Reading an antibody interface through its mutations

A glutamate stands out on one strand of our target, phosphoribosylpyrophosphate synthetase from Cytophagia: it meets both an arginine and a tyrosine of the starting antibody Fv. Every structure here, and every gain, loss or lack of change in binding, is computed rather than measured.

Target: MMKTNEETLSQVMATLNERGYKEQFELTEDGVNALASKQKFKPTDLKIIKKYRFDGMTNPGDESTLYSLESKGGLKGTLVISGDVNSEEHQTVLNQIPEE

Starting design: VH: QVQLVQSGAEVKKPGASVKVSCKASGYTFTGNDLNWMRQAPGQGLEWMGWINPKKGEPTYADKFQGRVTFTLDTSISTAYMELSRLRSDDTAVYYCARNAQGLFRLAYWGQGTLVTVSS VL: DVVMTQSPLSLPVTLGQPASISCRSSQSIVNRYGLIYLHWYLQKPGQSPQLLIYLVLLRFSGVPDRFSGSGSGTDFTLKISRVEAEDVGVYYCMQALQGPATFGQGTKLEIK

Computed backbone of the complex, before any changes:
């Protein structure tokens, strides 16, 4: 887990967007959906480039993790996951995504 | 595709109760919280609370505490909002909405359910 | 409760011209990591709200780049660089740091 010294997570997310991480991903029961391109991926079609941990919000008040992801086809984007609201199926999918 | 489909419009008398349904599809129902909002005619949006579908535990905005109940039927991927002791100023469009898996981003909304309370 | 105050409440704009909407929170909505839990929604006529901008400045999926957000502390701004006909509707800011989540009163954008 990397702590961002003196750079806010909002600034990190904006920088990722500028560097081409423009897609926004969501977990499904068995994979990952790209919201803008509407593509569906198996976990093994993606890789985690970096992870950023931060405190959750008051509503629903949980720790969250930002992942920067790349697909085998070069699609780049981010995935934000709050731990408290995710199913065991989502956790399993997330654990199957290889790290760089 | 994530979809939230709400029950149809209702007309109620003061003192009655209303129960609005929100049927979810296209995602893991228990993996994403659901929020309820309302919007009185010509007015802005008002957050009523949310329910954690994994724990089944609701949180209500103080204004609605004691009058609103959120429930779930996970076997049919459906959430319910029941508002009791209705008053004329409860006339509004009621919305369910799901977050985008974090940051309290209300990205997926039902079509809304008009509840009219009139004598 | 955190009160969100928008201005203007009514915003007539000529097509192709810029628009700017202000939102002020009654208290800080910044967490200890510098995340500012301020989101913007658009409700087009007859439709449900749609998420435009989250965390002050990030566009949600599918939102055109003519929309941008800025701000810090308690003062926030949504800008549209060139207004198009499909931008008509009511814009809401929302804070999501402190329960209950609260919305501004809305700003109705119209083409004049």

Numbering is sequential along each chain. Antibody residues are marked VH or VL, and unmarked residues belong to the target. Our glutamate is E26, which forms a salt bridge with VH R98 and a hydrogen bond with VH Y108.

What happens with VH G31F/VL L35I? The CDR-H1 glycine only grazes the target around N86, while the CDR-L1 leucine rests against L9, S10 and F54.

Prediction: Computed binding goes up, and this variant becomes the running best. The pose shifts, with VH F31 lying against L27, T28, E29, E89 and H90, its backbone hydrogen-bonded to N86. VL I35 makes little contact. The ring plausibly fills space that glycine leaves empty, though neither mutation is tested alone.

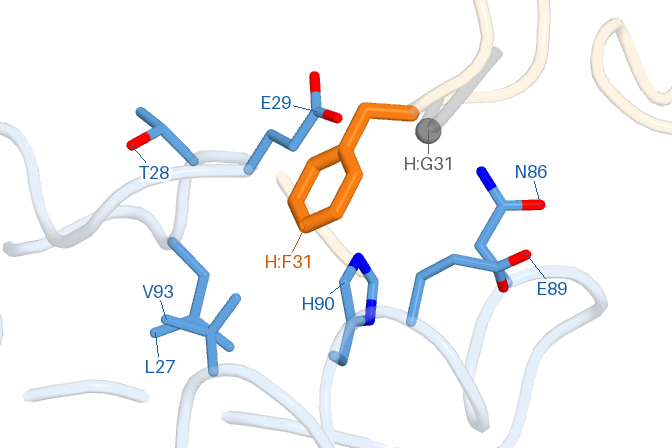
VH G31F near target L27, E29 and H90, with the old binder laid onto the new pose, the old side chain gray, the new orange and target residues blue. Here and below, any dashes link polar atoms that lie close in one sampled model; the discussion ignores those that don't recur across predictions.

How does VH W50L/VL F60N fare? The tryptophan leans on V85, and the phenylalanine on target L35.

Prediction: Predicted affinity decreases, so the running best stays. The variant cannot be placed reliably on the target, leaving no contacts to interpret. Removing aromatic cover from hydrophobic residues is a possible cause.

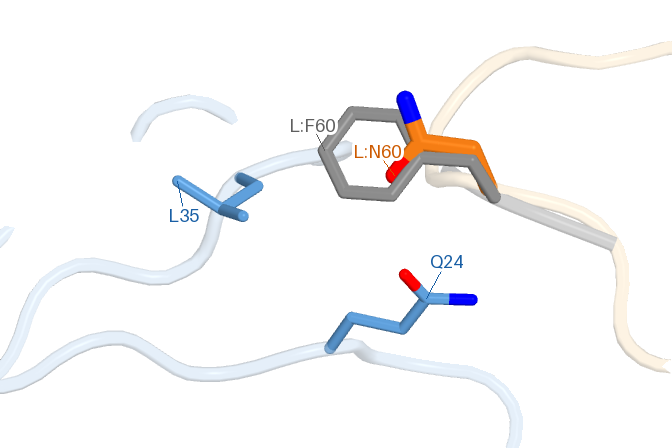
VL F60N with target Q24 and L35.

What about VH A100S/VL V30L/VL G34R? The alanine and valine have no lasting contact, and the glycine just brushes T8.

Prediction: Predicted affinity increases, and all three mutations carry forward. VL R34 reaches N5 and T8, while the other two stay off the target. Elsewhere, VH Q101 gains a backbone hydrogen bond with S82. Arginine's reach toward the N-terminal loop may help, but indirect effects of its companions remain possible.

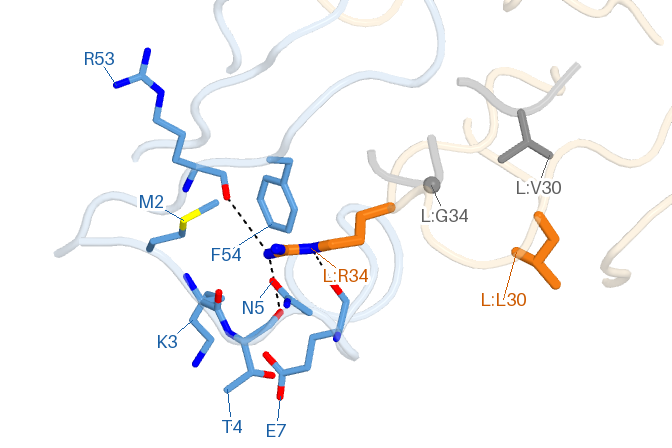
VL G34R/VL V30L with target N5, E7 and F54.

Where does VH R105W/VL Y33K lead? The arginine skims Q24, and the tyrosine sits against G56.

Prediction: Computed binding is essentially unchanged, and the running best is retained. VL K33 contacts D55, while VH W105 only grazes target L35. One modest loop contact seems to replace another.

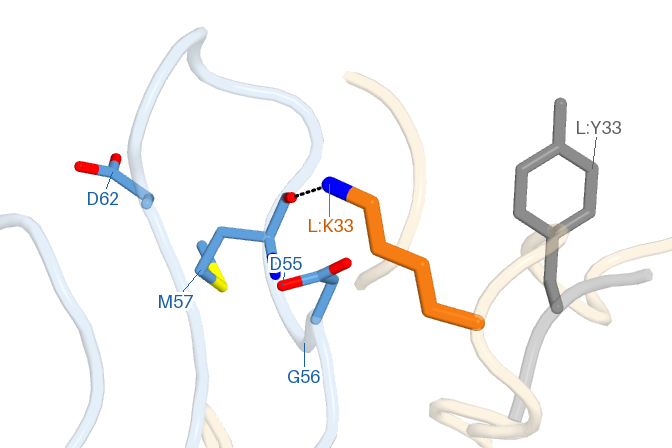
VL Y33K with target D55, G56 and D62.

And if the pairing is VH N32Y/VL Y33K? The asparagine lightly touches E26 and N86, and VL Y33 still sits against G56.

Prediction: This time computed binding goes down, and the pair is dropped. VH Y32 contacts E26 and hydrogen-bonds to the L27 backbone, while VH Q101 loses its own bond there. VL K33 has no stable partner. The new tyrosine may compete with the glutamine, although the lysine could share the blame.

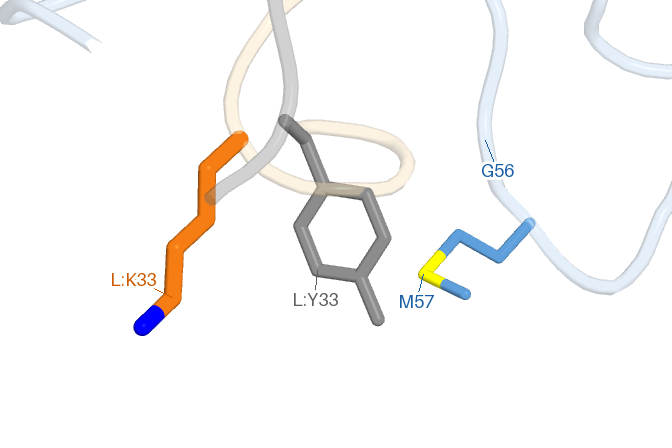
VL Y33K with target G56 and M57.

What would you expect of VL Y33I/VL L58T? The tyrosine touches G56, and the CDR-L2 leucine lies along helix residues S10, M13 and A14.

Prediction: Predicted affinity increases, giving a new running best. VL I33 nestles against target F54, D55 and D62, whereas VL T58 only skims the helix. VH S100 gains a hydrogen bond to E26, and the VL L55 backbone gains one to S10. A compact, branched side chain may fit beside F54 better, though the two mutations' effects are not separated.

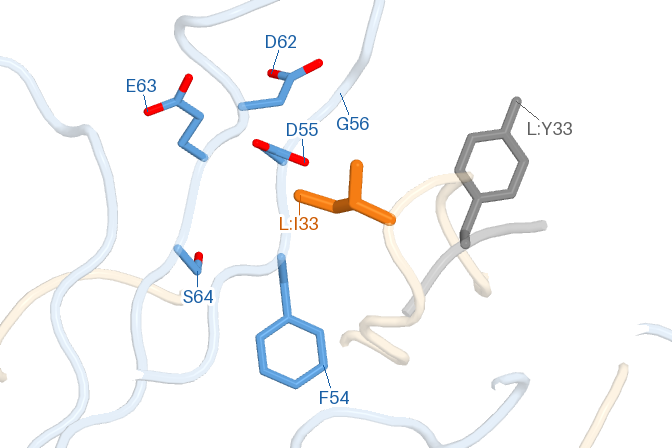
VL Y33I with target F54, D55 and D62, the old binder laid onto the new pose.

What follows from VL R34G/VL R59Q? VL R34 now lies against E6 and F54 and hydrogen-bonds to the backbones of E7 and L9. VL R59 bonds to Q24 through its backbone.

Prediction: Computed binding goes down sharply, so both arginines stay. VL Q59 preserves the Q24 bond, but VL G34 hardly reaches M2 and T8. The lost hold on the N-terminal segment is the likelier cause.

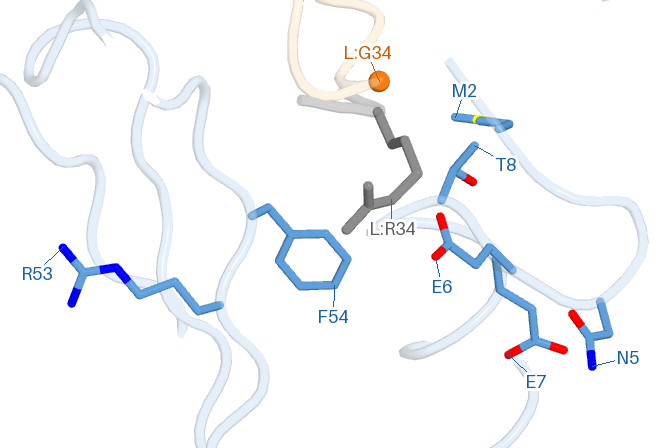
VL R34G with target E6, E7, T8 and F54.

How does CDR-H3 take VH L103I/VH R105W? The leucine presses on V80 and S82, and the arginine grazes V80.

Prediction: Predicted affinity decreases, and neither is kept. VH I103 contacts L9 instead, VH W105 finds no steady partner, and VH S100 loses its bond to E26. Since the tryptophan also appears in a neutral variant, suspicion leans toward isoleucine's different branching.

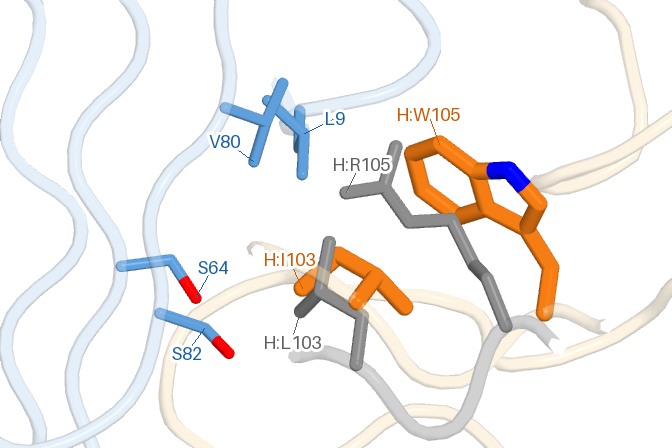
VH L103I/VH R105W with target L9, V80 and S82.

What does VH F31Y/VH R105S do? The phenylalanine spans L27 to E29, E89 and H90, with a backbone bond to H90. The arginine only brushes V80.

Prediction: There is a large decrease in predicted affinity, and the running best stands. VH Y31 keeps much of the packing but loses L27 and the H90 bond, while hydrogen bonds to E26 and E29 disappear elsewhere. The site may accommodate the added hydroxyl poorly, though the serine could also alter CDR-H3.

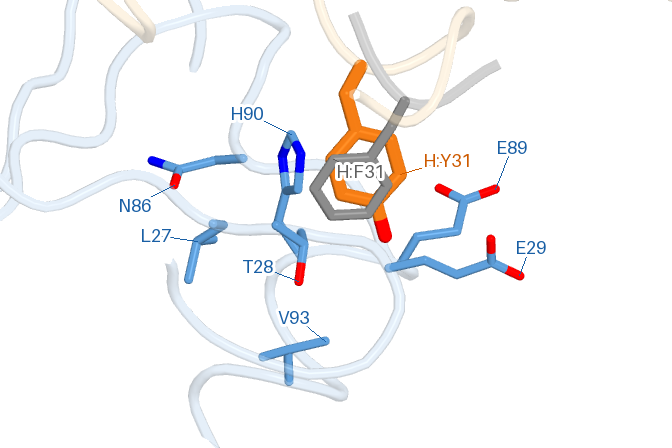
VH F31Y with target L27, E29, E89 and H90.

Now, what of VL I33L/VL R34N? The isoleucine meets F54, D55 and D62, and the arginine engages E6, E7, L9 and F54.

Prediction: Computed binding goes down steeply, and the variant is discarded. VL L33 retains only D55, and VL N34 only the backbone bond with L9. Altered branching and shorter reach may each loosen CDR-L1.

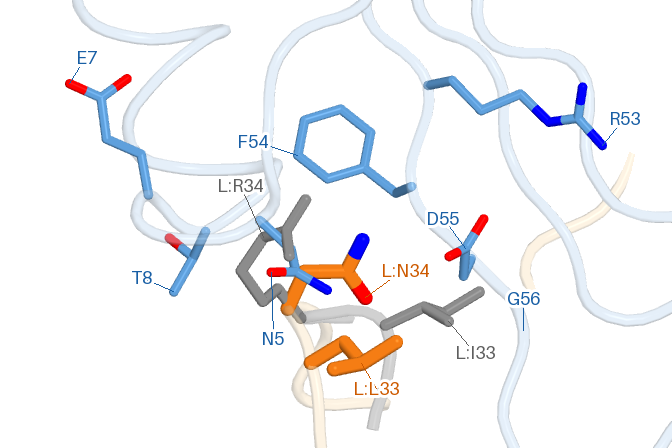
VL I33L/VL R34N with target E7, F54 and D55.

Which way does VH F31I/VH Y108F go? The phenylalanine bridges the L27 and H90 regions, and the tyrosine hydrogen-bonds to E26.

Prediction: Predicted affinity decreases greatly, leaving the running best in place. VH I31 contacts just T28 and H90, and VH F108 lacks the hydroxyl that bonds to E26. Both losses probably matter.

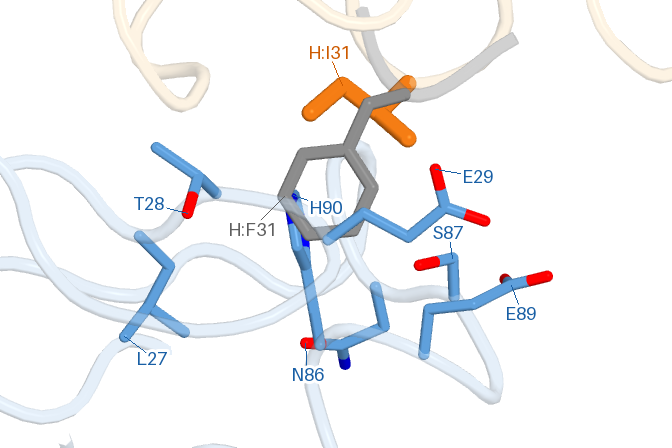
VH F31I with target T28, E89 and H90.

What comes of VH F31G/VL I33K? The ring lies between L27 and H90, and the isoleucine against F54, D55 and D62.

Prediction: Computed binding goes far down, and neither mutation survives. VH G31 merely brushes N86 and S87, VL K33 has no lasting contact, and VH K54 loses its salt bridge to E89. Nearby acidic residues apparently do not let the new lysine make up for lost packing.

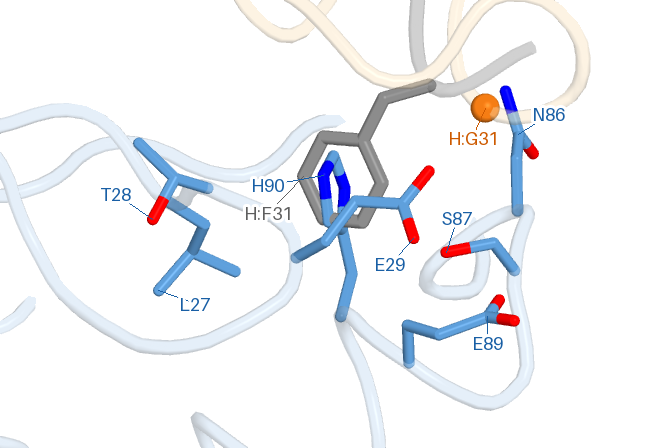
VH F31G with target N86, S87, E89 and H90.

How about VL R34K/VL Y54F? The arginine holds E6, E7, L9 and target F54. The framework tyrosine touches M13 and hydrogen-bonds to Q24.

Prediction: Predicted affinity holds about level, so the running best is unchanged. VL K34 keeps the L9 backbone bond and both contacts and hydrogen-bonds to N5. VL F54 keeps M13 without the Q24 bond. Another long, positive side chain seems acceptable here, and the tyrosine hydroxyl looks dispensable.

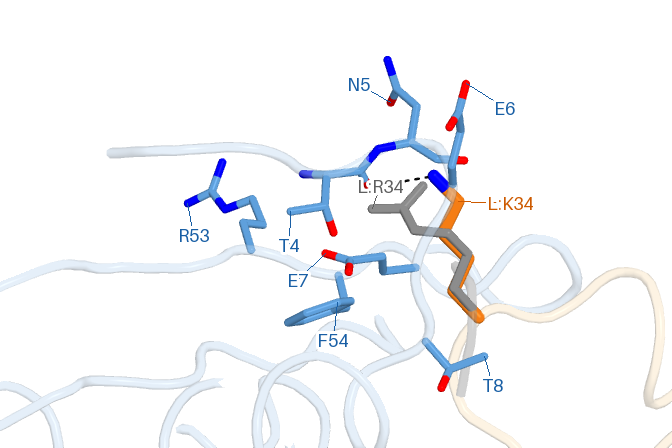
VL R34K with target N5, E6 and E7.

What is the effect of VH F31Q/VH D33K/VH Q101L? The ring occupies its patch by H90, and the aspartate sits near the like-charged D84. The glutamine contacts E26, L27 and I81 and bonds to the backbones of L27 and S82.

Prediction: A large decrease in predicted affinity rules this variant out. No dependable pose emerges, so any reason is tentative. Lost ring packing and glutamine hydrogen bonding may outweigh any relief of charge repulsion.

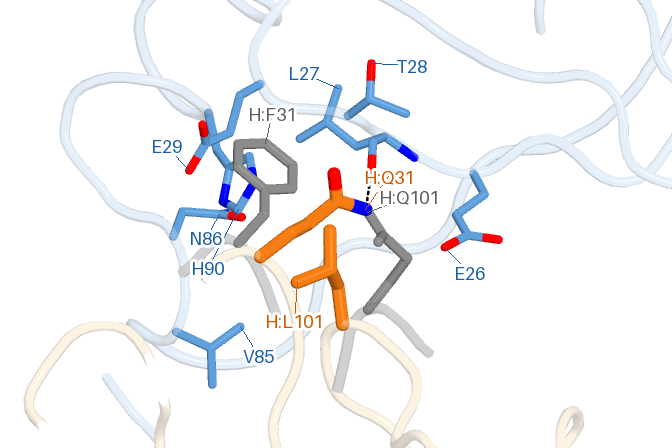
VH F31Q/VH Q101L with target E26, L27 and H90.

Where does VH N32S/VH K55R/VL R34Y leave us? Neither VH residue has a steady contact, while VL R34 lies along the N-terminal loop and F54.

Prediction: Computed binding goes down, and the variant is set aside. VH S32 grazes N86 and VH R55 reaches V85. VL Y34 touches N5 and keeps the L9 bond, but gives up E6, E7 and F54. A rigid, neutral ring may suit this acidic loop less than a flexible cation does.

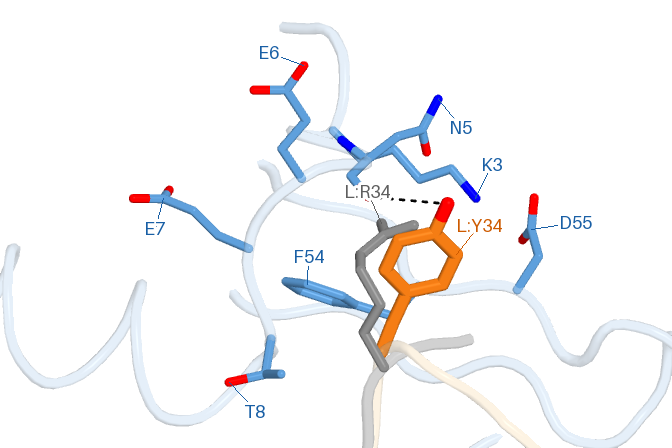
VL R34Y with target N5, E6, E7 and F54.

What do you expect from VL I33L/VL F60L? The isoleucine rests on F54, D55 and D62, and the phenylalanine on target L35.

Prediction: Predicted affinity decreases markedly, and both are dropped. VL L33 contacts only G56, and VL L60 scarcely reaches Q24 and L35. Leucine again misses isoleucine's contacts, suggesting that shape matters beyond hydrophobicity, though the lost ring may also count.

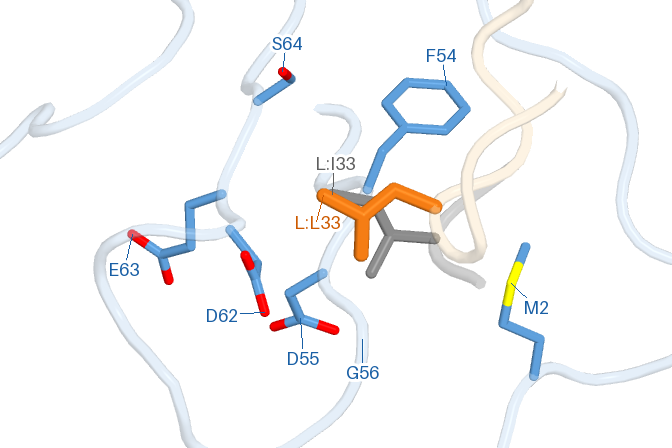
VL I33L with target F54, G56 and D62.

How does VH T30V/VH R98H/VL L57Y turn out? The threonine has no stable contact, the arginine forms the E26 salt bridge, and the leucine touches S10.

Prediction: Computed binding goes down by a wide margin, so the running best remains. VH V30 brushes N86 and VL Y57 still meets S10, but VH H98 loses E26. Histidine, shorter and mostly uncharged, is probably a poor substitute in that salt bridge.

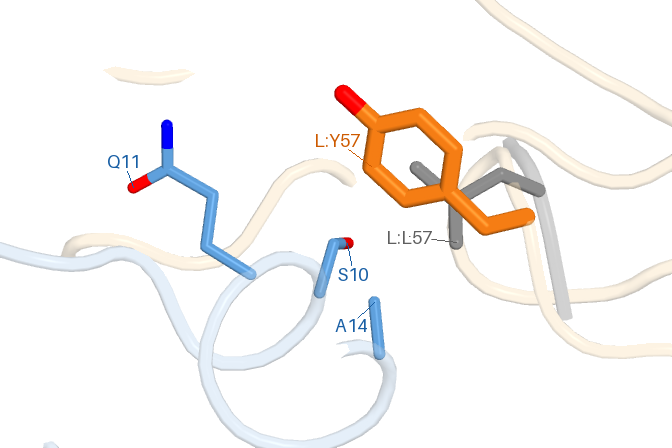
VL L57Y with target S10, Q11 and A14.

What happens with VH T30N/VH N32T/VL S61F? Neither VH residue steadily touches the target. The serine contacts target L35 and hydrogen-bonds to the A36 backbone.

Prediction: Predicted affinity decreases sharply, and none is kept. The new VH residues remain without partners. VL F61 keeps L35 and makes a backbone bond to Q24, but loses A36, while bonds from VH F31 to H90 and VH S100 to E26 vanish. Replacing a small hydroxyl group with a bulky ring may unsettle the fit, as might the changes in CDR-H1.

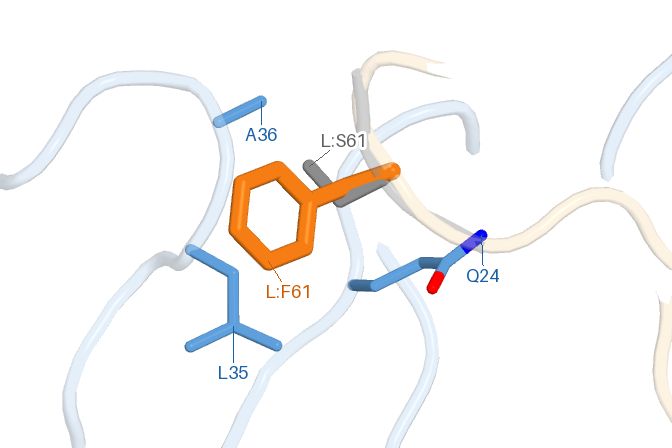
VL S61F with target Q24, L35 and A36.

The best design overall carries VH G31F/A100S and VL V30L/Y33I/G34R/L35I/L58T. Its predicted affinity is far above that of the starting design, with moderate confidence in the modelled interface.

Final design: VH: QVQLVQSGAEVKKPGASVKVSCKASGYTFTFNDLNWMRQAPGQGLEWMGWINPKKGEPTYADKFQGRVTFTLDTSISTAYMELSRLRSDDTAVYYCARNSQGLFRLAYWGQGTLVTVSS VL: DVVMTQSPLSLPVTLGQPASISCRSSQSILNRIRIIYLHWYLQKPGQSPQLLIYLVLTRFSGVPDRFSGSGSGTDFTLKISRVEAEDVGVYYCMQALQGPATFGQGTKLEIK

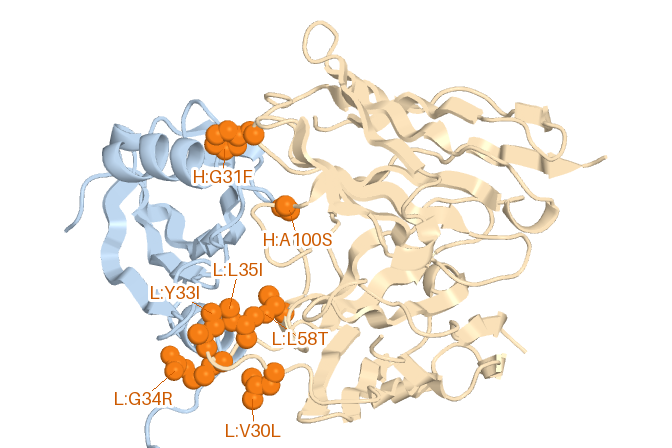
The final complex, with the target pale blue, the binder pale orange and side chains that differ from the start as orange spheres.

So what does this target want? Because mutations come in groups, preferences at single positions are inferences. On VH, the predictions favor phenylalanine at 31, spanning target L27 to E29, E89 and H90. They favor VH R98 and the hydroxyls of VH S100 and VH Y108 around E26, with VH Q101 bonding to the target backbone and VH L103 against V80.

On VL, they favor isoleucine at 33 beside target F54, and a long, positive side chain at 34, arginine or lysine, along the acidic N-terminal loop. Small, polar VL S61 appears to suit the A36 backbone, while aromatic VL F60 and VH W50 cover target L35 and V85.

The predictions argue against shrinking or hydroxylating VH F31, removing the partners of E26, placing short or neutral residues at VL 34, and adding bulk at VL 61. They also caution against treating leucine and isoleucine as interchangeable at VL 33 or VH 103.